# Minibinder variants against a GNAT family N-acetyltransferase

The target was a GNAT family N-acetyltransferase from unclassified Chloroflexota.

Target sequence: MSEAQMEDARAEHDVLAIAKTIAANEFPVERASVIGVDRESGRLLRLSPFPWKGNDTDPPLLRWSWIHARTAKDERDVRPETVNVDGEVVATAYVDAKDAWRLRWPFVRPHVRPSLESLQALARDRSATVGFIRPAADGDVLHLPLRLRFRCVSEDCVEAHELPVLDWELHEMARLGRERYGPQWATRFRETWGTTLFEKYDVHLLLSSYAQAPSRFYVAGLFYPPKEKEDEHAHLHHQEHRAHVQAES

Starting binder sequence: MTRAERLEAYLERLRESFQPLLEALIYVASSGSPELAEVYRRVVRRFAEEDGDEDAADLLDFV

The predicted pose of the binder on its target:
Amino acid sequence: MSEAQMEDARAEHDVLAIAKTIAANEFPVERASVIGVDRESGRLLRLSPFPWKGNDTDPPLLRWSWIHARTAKDERDVRPETVNVDGEVVATAYVDAKDAWRLRWPFVRPHVRPSLESLQALARDRSATVGFIRPAADGDVLHLPLRLRFRCVSEDCVEAHELPVLDWELHEMARLGRERYGPQWATRFRETWGTTLFEKYDVHLLLSSYAQAPSRFYVAGLFYPPKEKEDEHAHLHHQEHRAHVQAES
Amino acid sequence: MTRAERLEAYLERLRESFQPLLEALIYVASSGSPELAEVYRRVVRRFAEEDGDEDAADLLDFV
């Protein structure tokens, strides 16, 4: 182990886990990962590989847990957010979801981008390859293979997008639903995790590009606080006038 | 304490919102224990109903 690797191995970080992804075994290949927010820098990190499913802890590692881990820059990955984890991972605290996920918003809001197109531009110049996109309420889930179809709420979004899903929770719910409901699973899954989710929750999609195809994106996670009242961001988009927003005060 | 009892206590600590309960249920179901997953599903649905969270109850139907 080089001296630089030894120094990198001593770096310890607190990371708020916000997504857990499965591996993609066909091109574009991707390793199982955890995506989170670094406490000190506030930037998004991709902890990859991270075989979180094979790390049975007691209690289980949940999204929105603070993780204490030793990390090192992954020099083989061109994506700026990627780090390797060396050694044991310790979950230390949990950020609860009360009050429409109020305590989680500070970790999400700085990373919301206007559109997939804007995130693709950042990925082309390698300044960011992970970010949140806010889909329109008519988002849809496709089940074979698991994909999400959506438009962004931003005017920058000129067409609907259809992206693969690597989010562990959606994949497990689809698998379990097939086992539970048999031939009717796909219809029920789409009703629950498509129509109902996008209509009743303030969905934000965490998107990440692939290591082997940095300009192509997948859905790495979902952030879905309950809608409290009419979404003020949607009202701003529909109204399209900042003076109107100020008049409401 | 039985495995079921430990898992119920775990769910009670997560009760404050739907998402952690759903994630915990997914963990239990992924272990390949259908009987235990069914116990969990009943407990999680009861919590959602006690809290009056109809949207959470709807989302639980698929797990």

All structures and changes in binding described here were computed predictions, and none was checked by experiment.

## Step 1: Pro20Met + Leu59Val + Val63Glu

The mutations fell in the binder's helix 2 (Pro20), helix 4 (Leu59) and tail (Val63). The starting binder could not be placed reliably on the target, so their contacts were unknown. The predicted change in binding was a decrease. The variant could not be placed either, leaving the loss unexplained, and the start remained the parent sequence.

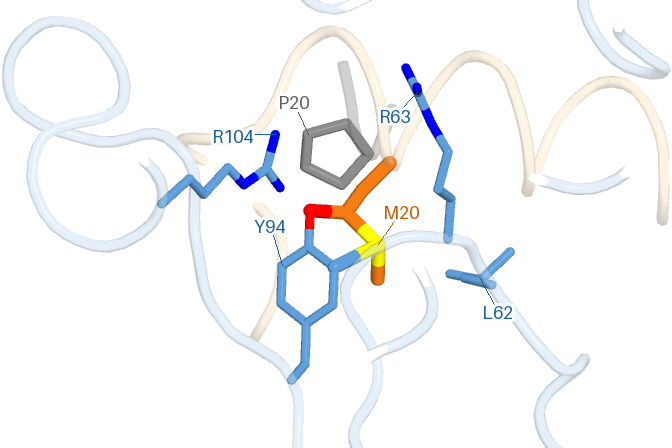
Pro20Met near target Tyr94 and Arg104, with the old side chain gray, the new one orange and target residues blue. Throughout, dashed lines are the polar contacts of just the one model drawn; the text counts only contacts that most of the models share.

## Step 2: Tyr27Val + Ser30Arg + Arg41Trp + Asp61Met

Binder Tyr27 and Ser30 in helix 2, Arg41 in helix 3 and Asp61 in helix 4 likewise had no assignable partners. This form was predicted to grip the target less tightly than the parent sequence and was dropped. Its position was still too uncertain to suggest a cause.

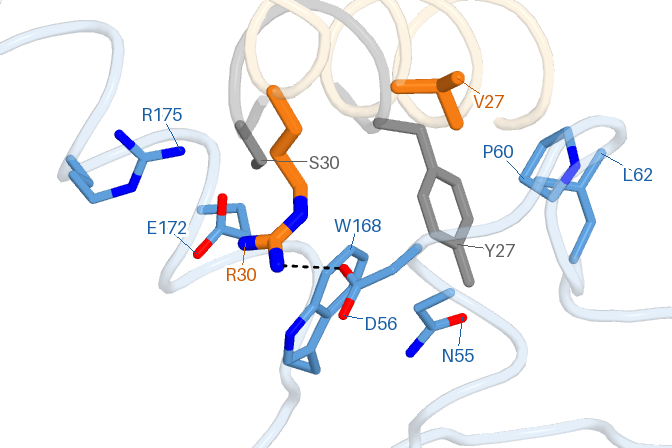
Tyr27Val and Ser30Arg with target Pro60, Trp168, Glu172 and Arg175.

## Step 3: Pro20Asp

Binder Pro20, its contacts still undefined, was now changed alone. As far as predicted binding went, the mutation was highly beneficial, and the variant became the parent sequence. The binder took up a defined position, with Asp20 forming a salt bridge to target Arg104 and both hydrogen bonding to and resting against target Tyr94. Removing proline probably steadied helix 2, while the carboxylate suited the nearby positive charge.

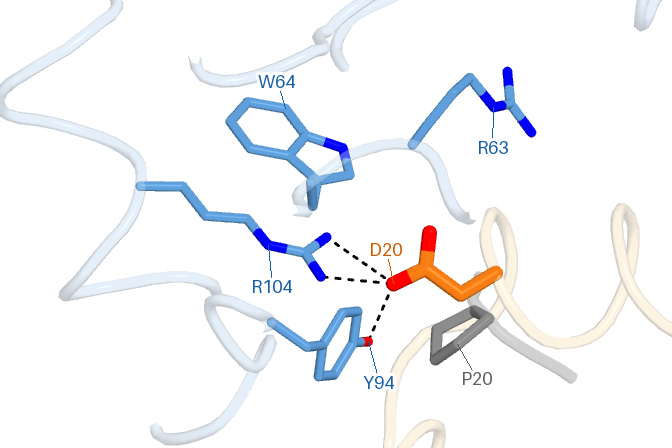
Pro20Asp with target Arg63, Trp64, Tyr94 and Arg104.

## Step 4: Glu23Arg

In helix 2, binder Glu23 formed salt bridges with target Lys20 and Arg63, hydrogen bonded to the Arg63 backbone and lay against Trp168. What the mutation did to modelled binding was reduce it sharply, so Glu23 stayed. Arg23 paired with target Glu169 but brought a positive charge close to target Arg63, and helix 1 lost polar links to target Asp58 and Pro60. Charge reversal beside a basic patch was the likely cause, and new contacts elsewhere did not compensate.

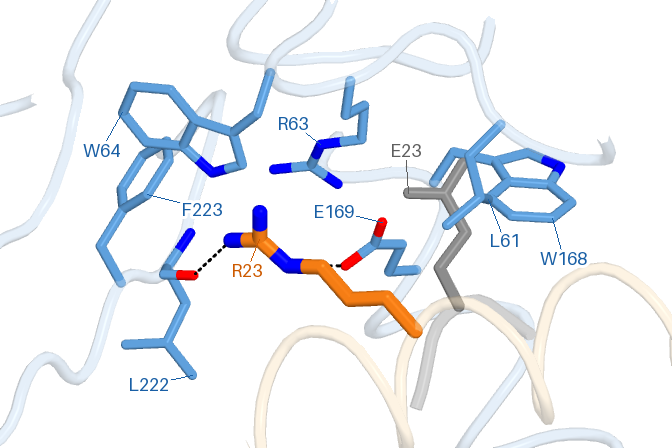
Glu23Arg with target Arg63, Trp168 and Glu169.

## Step 5: Leu22Gln + Glu23Pro + Asp55Thr

Next to Glu23 and its salt bridges, binder Leu22 sat against target Glu169, Met173 and Trp193. In helix 4, Asp55 engaged target Lys200 and Tyr201. The variant's predicted affinity seemed far lower than that of the parent sequence, which was kept. No dependable binding arrangement remained. A proline within the helix, a polar group on a greasy surface and the lost charges could each have contributed.

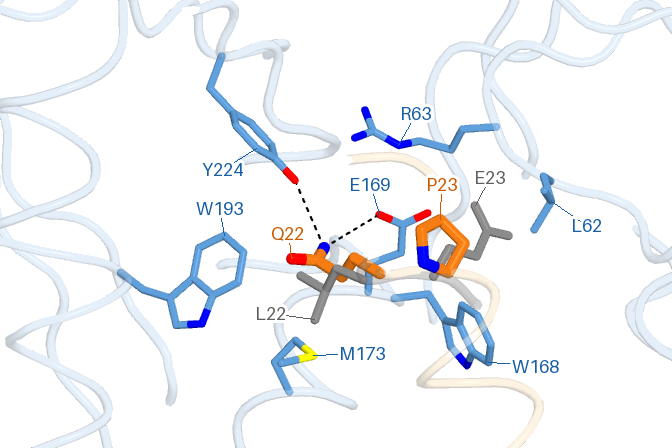
Glu23Pro and Leu22Gln with target Arg63, Trp168, Met173 and Trp193.

## Step 6: Arg13Ala + Leu22Val + Phe62Trp

Binder Arg13 in helix 1 leaned on target Tyr94, Leu22 on target Glu169, Met173 and Trp193, and Phe62 in helix 4 on target Met173 and Tyr181. According to the prediction, the variant bound better than the parent sequence, and it took that role. Ala13 only grazed its partner, Val22 kept the leucine's neighbours, and Trp62 additionally reached target Gly177 and Trp193. The larger ring may have covered this hydrophobic surface more fully, although its effect was not isolated.

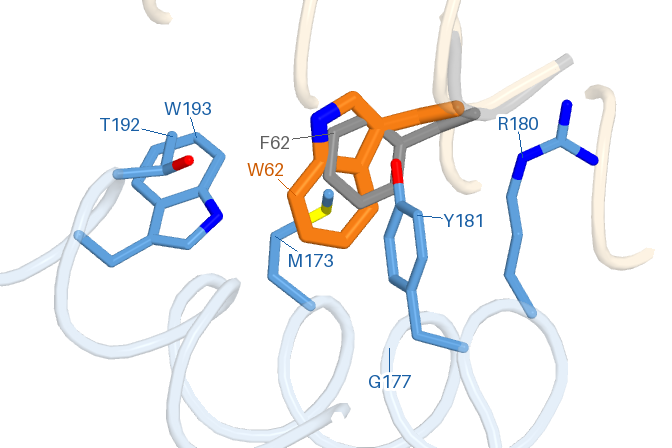
Phe62Trp with target Met173, Gly177, Tyr181 and Trp193.

## Step 7: Gln19Lys

Binder Gln19 in helix 2 nestled among target Arg63, Trp101 and Tyr224. It hydrogen bonded to target Trp64 and the Leu222 backbone, and through its own backbone to Arg63. The computed change in binding was a decrease, and Gln19 was retained. Lys19 gained a salt bridge to target Glu169 but lost the bonds to Trp64 and Arg63, and placed its charge near that arginine. An amide, which both donates and accepts hydrogen bonds, apparently suited this pocket better.

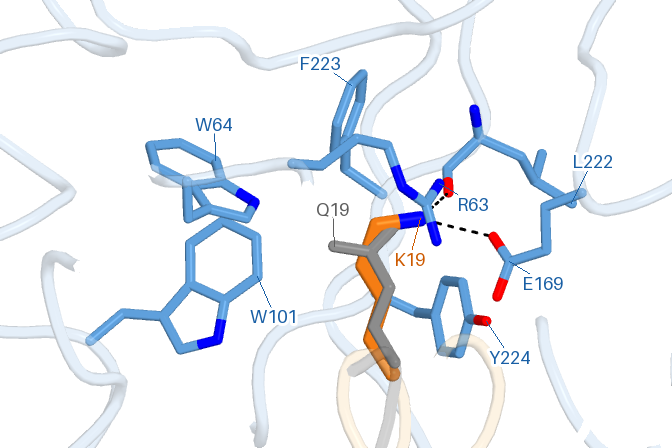
Gln19Lys with target Arg63, Trp64, Glu169 and Tyr224.

## Step 8: Glu54Ser

Binder Glu54 in helix 4 had no lasting contact with the target. The serine form was predicted to grip about as tightly as the parent sequence and was not adopted. Ser54 merely brushed target Lys200, consistent with a peripheral position. Binder Ser30 also lost its hydrogen bond to target Arg175, at no evident cost.

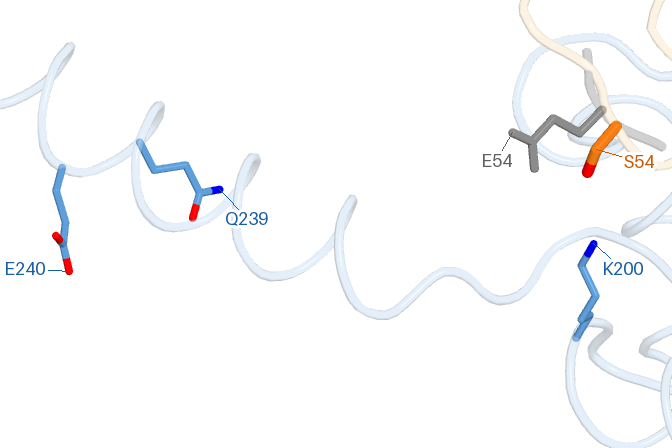
Glu54Ser with target Lys200, Gln239 and Glu240.

## Step 9: Asp20Lys + Leu25Val + Ser30Asp

Along binder helix 2, Asp20 held target Tyr94 and Arg104, Leu25 touched target Met173, and Ser30 hydrogen bonded to target Arg175. For predicted binding, the combination was severely detrimental, and it was discarded. The binder no longer had a trustworthy position. Lysine facing target Arg104 plausibly turned attraction into repulsion, though the other mutations may have shared the blame.

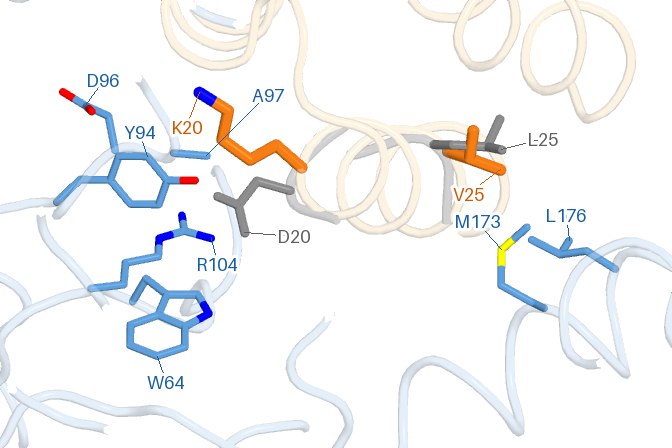
Asp20Lys and Leu25Val with target Tyr94, Arg104, Met173 and Leu176.

## Step 10: Glu16Ser + Ser30Tyr + Asp61Asn

Binder Glu16, in a loop, skimmed target Ala97 and Lys98. Ser30 bonded to target Arg175, and the Asp61 backbone to target Arg180. The variant's modelled effect was to reduce binding, so the parent sequence stood. Tyr30 gained hydrogen bonds to target Asn55 and Glu172, but Ser16 lost touch and Asn61 made only glancing contacts. Binder Gln19 and Asp20 also lost some of their contacts, and these scattered losses may have outweighed the gain.

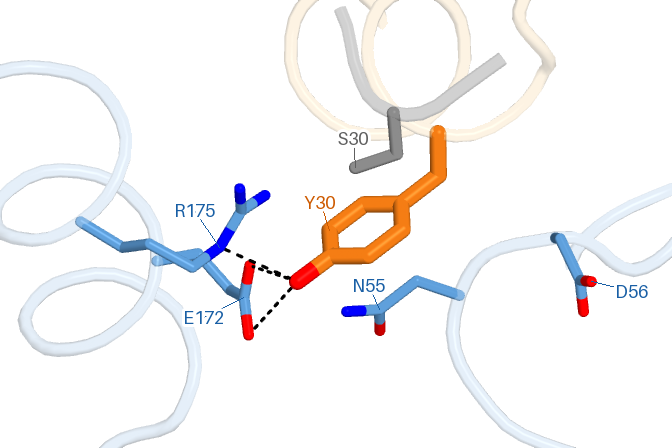
Ser30Tyr with target Asn55, Asp56, Glu172 and Arg175.

## Step 11: Arg6Glu + Gln19His + Ala29Ile

Binder Arg6 in helix 1 formed a salt bridge with target Asp58, Gln19 occupied the pocket by target Trp64, and Ala29 in helix 2 met target Leu176. Computed affinity appeared much lower than for the parent sequence, and nothing was carried forward. The binder shifted, Glu6 and Ile29 found no stable partners, and His19 lay against target Trp193 and Tyr224 without the glutamine's hydrogen bonds. Losing that network probably mattered, as might repulsion at position 6 or bulk at position 29.

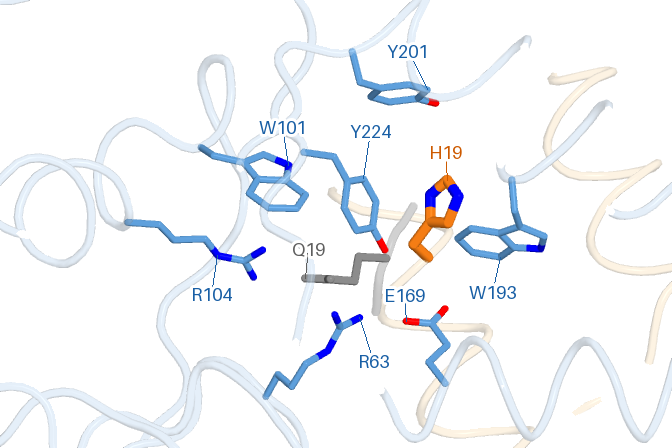
Gln19His with target Arg63, Trp101, Trp193 and Tyr224.

## Step 12: Arg6Met + Glu23Phe + Ile26Val

Binder Arg6 paired with target Asp58, and Glu23 with target Lys20 and Arg63. Ile26 in helix 2 fitted against target Trp168, Glu172 and Met173. The prediction had this variant binding far worse than the parent sequence, which stayed. The binder moved, with Met6 disengaged, Phe23 on target Glu169, Met173 and Trp193, and Val26 exchanging target Met173 for Leu176. Unable to pair with the basic patch, the phenylalanine may have drawn the helix toward a more hydrophobic surface.

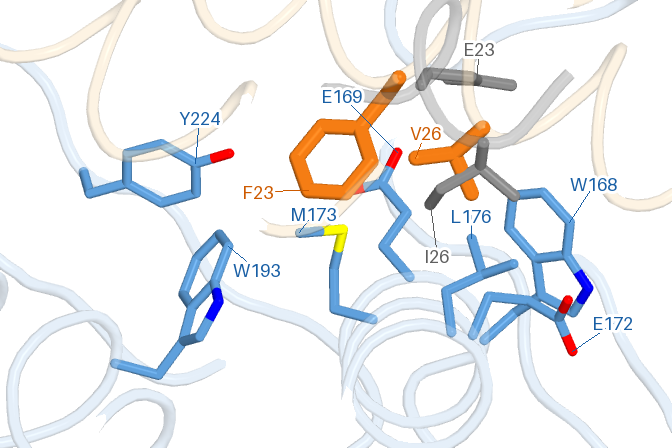
Glu23Phe and Ile26Val with target Trp168, Met173, Leu176 and Trp193.

## Step 13: Ala13Arg + Phe18Lys + Ser30Arg + Trp62Tyr

Binder Ala13 scarcely reached target Tyr94, and Phe18 in helix 2 lay on target Trp193, Tyr201 and Tyr224. Ser30 bonded to target Arg175, while Trp62 covered the surface around target Met173 and Tyr181. The predicted change in binding was an increase, making this the parent sequence.

Arg13 regained its packing on target Tyr94, and Lys18 kept the phenylalanine's aromatic neighbours, whose rings can favor a cation. Arg30 formed a salt bridge with target Glu172, despite nearby Arg175. Tyr62 contacted target Met173, Leu176 and Tyr181, and its backbone bonded to Arg180. Any of these could have helped, but none was tested alone, and Ser30Arg had also been part of the unsuccessful combination in step 2.

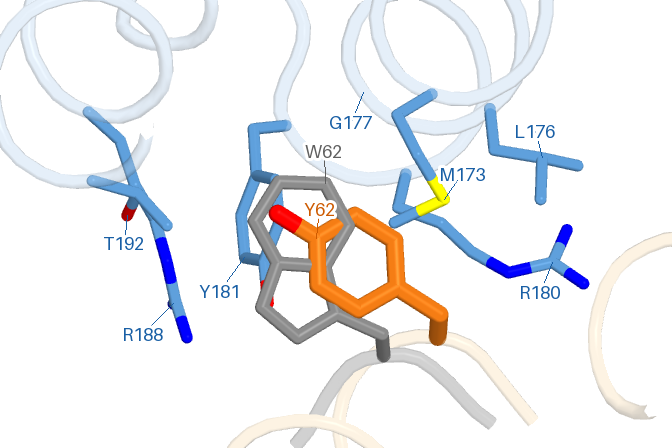
Trp62Tyr with target Met173, Leu176, Arg180 and Tyr181.

## Step 14: Val22Leu + Glu23Tyr + Asp55Leu

Binder Val22 touched target Glu169, Met173 and Trp193. Glu23 paired with target Lys20 and Arg63, and Asp55 with target Lys200. This form was expected to hold the target far less tightly than the parent sequence and was set aside. Tyr23 hydrogen bonded to the target's Leu61 backbone and Leu55 rested on target Tyr201, but the salt bridges were gone. Since leucine at position 22 had been compatible with the gain in step 3, the missing carboxylates were the likelier cause.

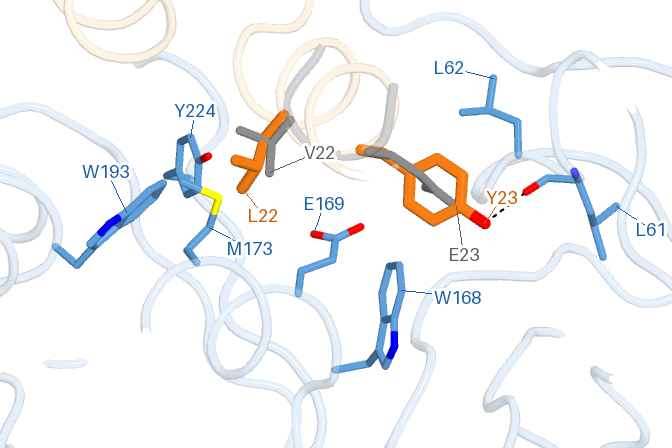
Glu23Tyr and Val22Leu with target Leu61, Leu62, Trp168 and Met173.

## Step 15: Arg6Tyr

Binder Arg6 engaged both the side chain and the backbone of target Asp58. In terms of modelled binding, the mutation was roughly neutral, and arginine was kept. Tyr6 settled against target Pro59 instead. Either this packing offset the lost salt bridge, or that bridge had contributed little.

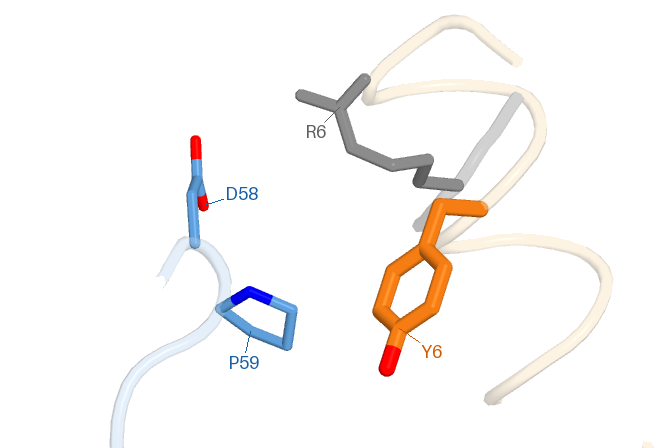
Arg6Tyr with target Asp58 and Pro59.

## Step 16: Tyr10Val + Leu14Tyr + Ala29Val

In binder helix 1, Tyr10 touched target Pro59 and Leu62 and bonded to the Pro60 backbone, while Leu14 met target Tyr94. Ala29 faced target Leu176. The variant did essentially nothing to predicted binding, so the parent sequence was unchanged. Val10 and Tyr14 both reached target Leu61, Tyr14 and Val29 kept the earlier partners, and binder Asp61 gained hydrogen bonds to target Arg180 and Tyr181. These positions seemed to allow alternative packing, though gains and losses may have cancelled.

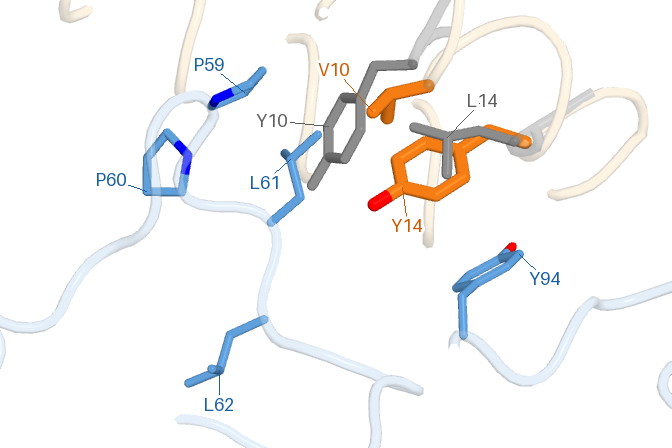
Tyr10Val and Leu14Tyr with target Pro59, Leu61 and Tyr94.

## Step 17: Arg3Lys + Arg6Ile + Tyr10Phe + Ile26Gln

In helix 1, binder Arg3 and Arg6 paired with target Asp58, and Tyr10 bonded to the target's Pro60 backbone. Ile26 lay on target Trp168, Glu172 and Met173. Predicted affinity was seemingly lower than that of the parent sequence, which was retained. Lys3 and Ile6 made no persistent contacts, Phe10 moved to target Leu61 and Tyr94, and Gln26 lost target Met173. Positions 6 and 10 had tolerated other changes, which pointed tentatively to the polar Gln26 or to losing both arginines together.

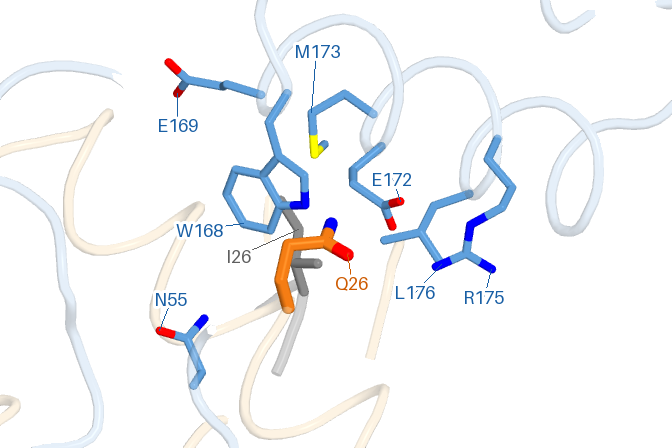
Ile26Gln with target Trp168, Glu172 and Met173.

## The final design

The best design came from step 13 and was predicted to bind far better than the start, with a confidently modelled interface. It differed from the start by Phe18Lys + Pro20Asp + Leu22Val + Ser30Arg + Phe62Tyr.

Final binder sequence: MTRAERLEAYLERLRESKQDLVEALIYVARSGSPELAEVYRRVVRRFAEEDGDEDAADLLDYV

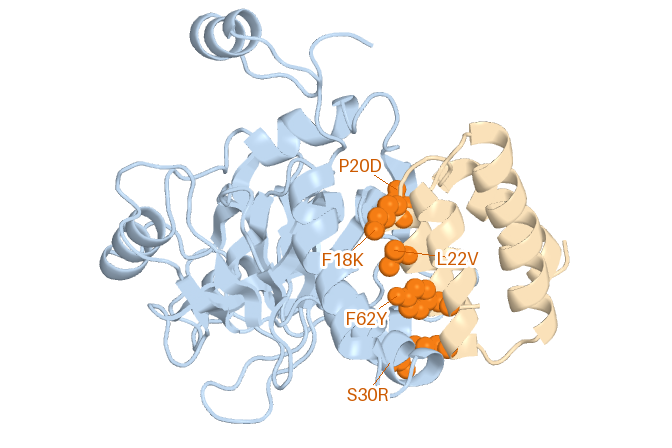
The whole final complex, with the target pale blue, the binder pale orange and side chains that differ from the start as orange spheres.

## What this target wants from a binder

The predictions favored an interface carried by binder helix 2, with the clearest evidence at its polar positions. They preferred Asp20 facing target Tyr94 and Arg104, Glu23 facing target Lys20 and Arg63, and the neutral amide of Gln19 by target Trp64 and Leu222.

Support for the rest came from combined mutations and was less certain. The favored design placed aliphatic side chains at binder positions 22, 25 and 26 and an aromatic ring at 62, all around target Met173. Binder Asp55 paired with target Lys200, and binder Arg30 with target Glu172. Binder positions 6, 10, 14 and 54 accepted some substitutions with little predicted effect.

The predictions argued against a positive charge at binder position 19 or 23, and probably 20. Proline within helix 2, aromatic rings at 23, and glutamine at 22 or 26 appeared only in designs with poorer predicted binding. New contacts elsewhere never made up for losing Glu23 or the hydrogen bonds of Gln19.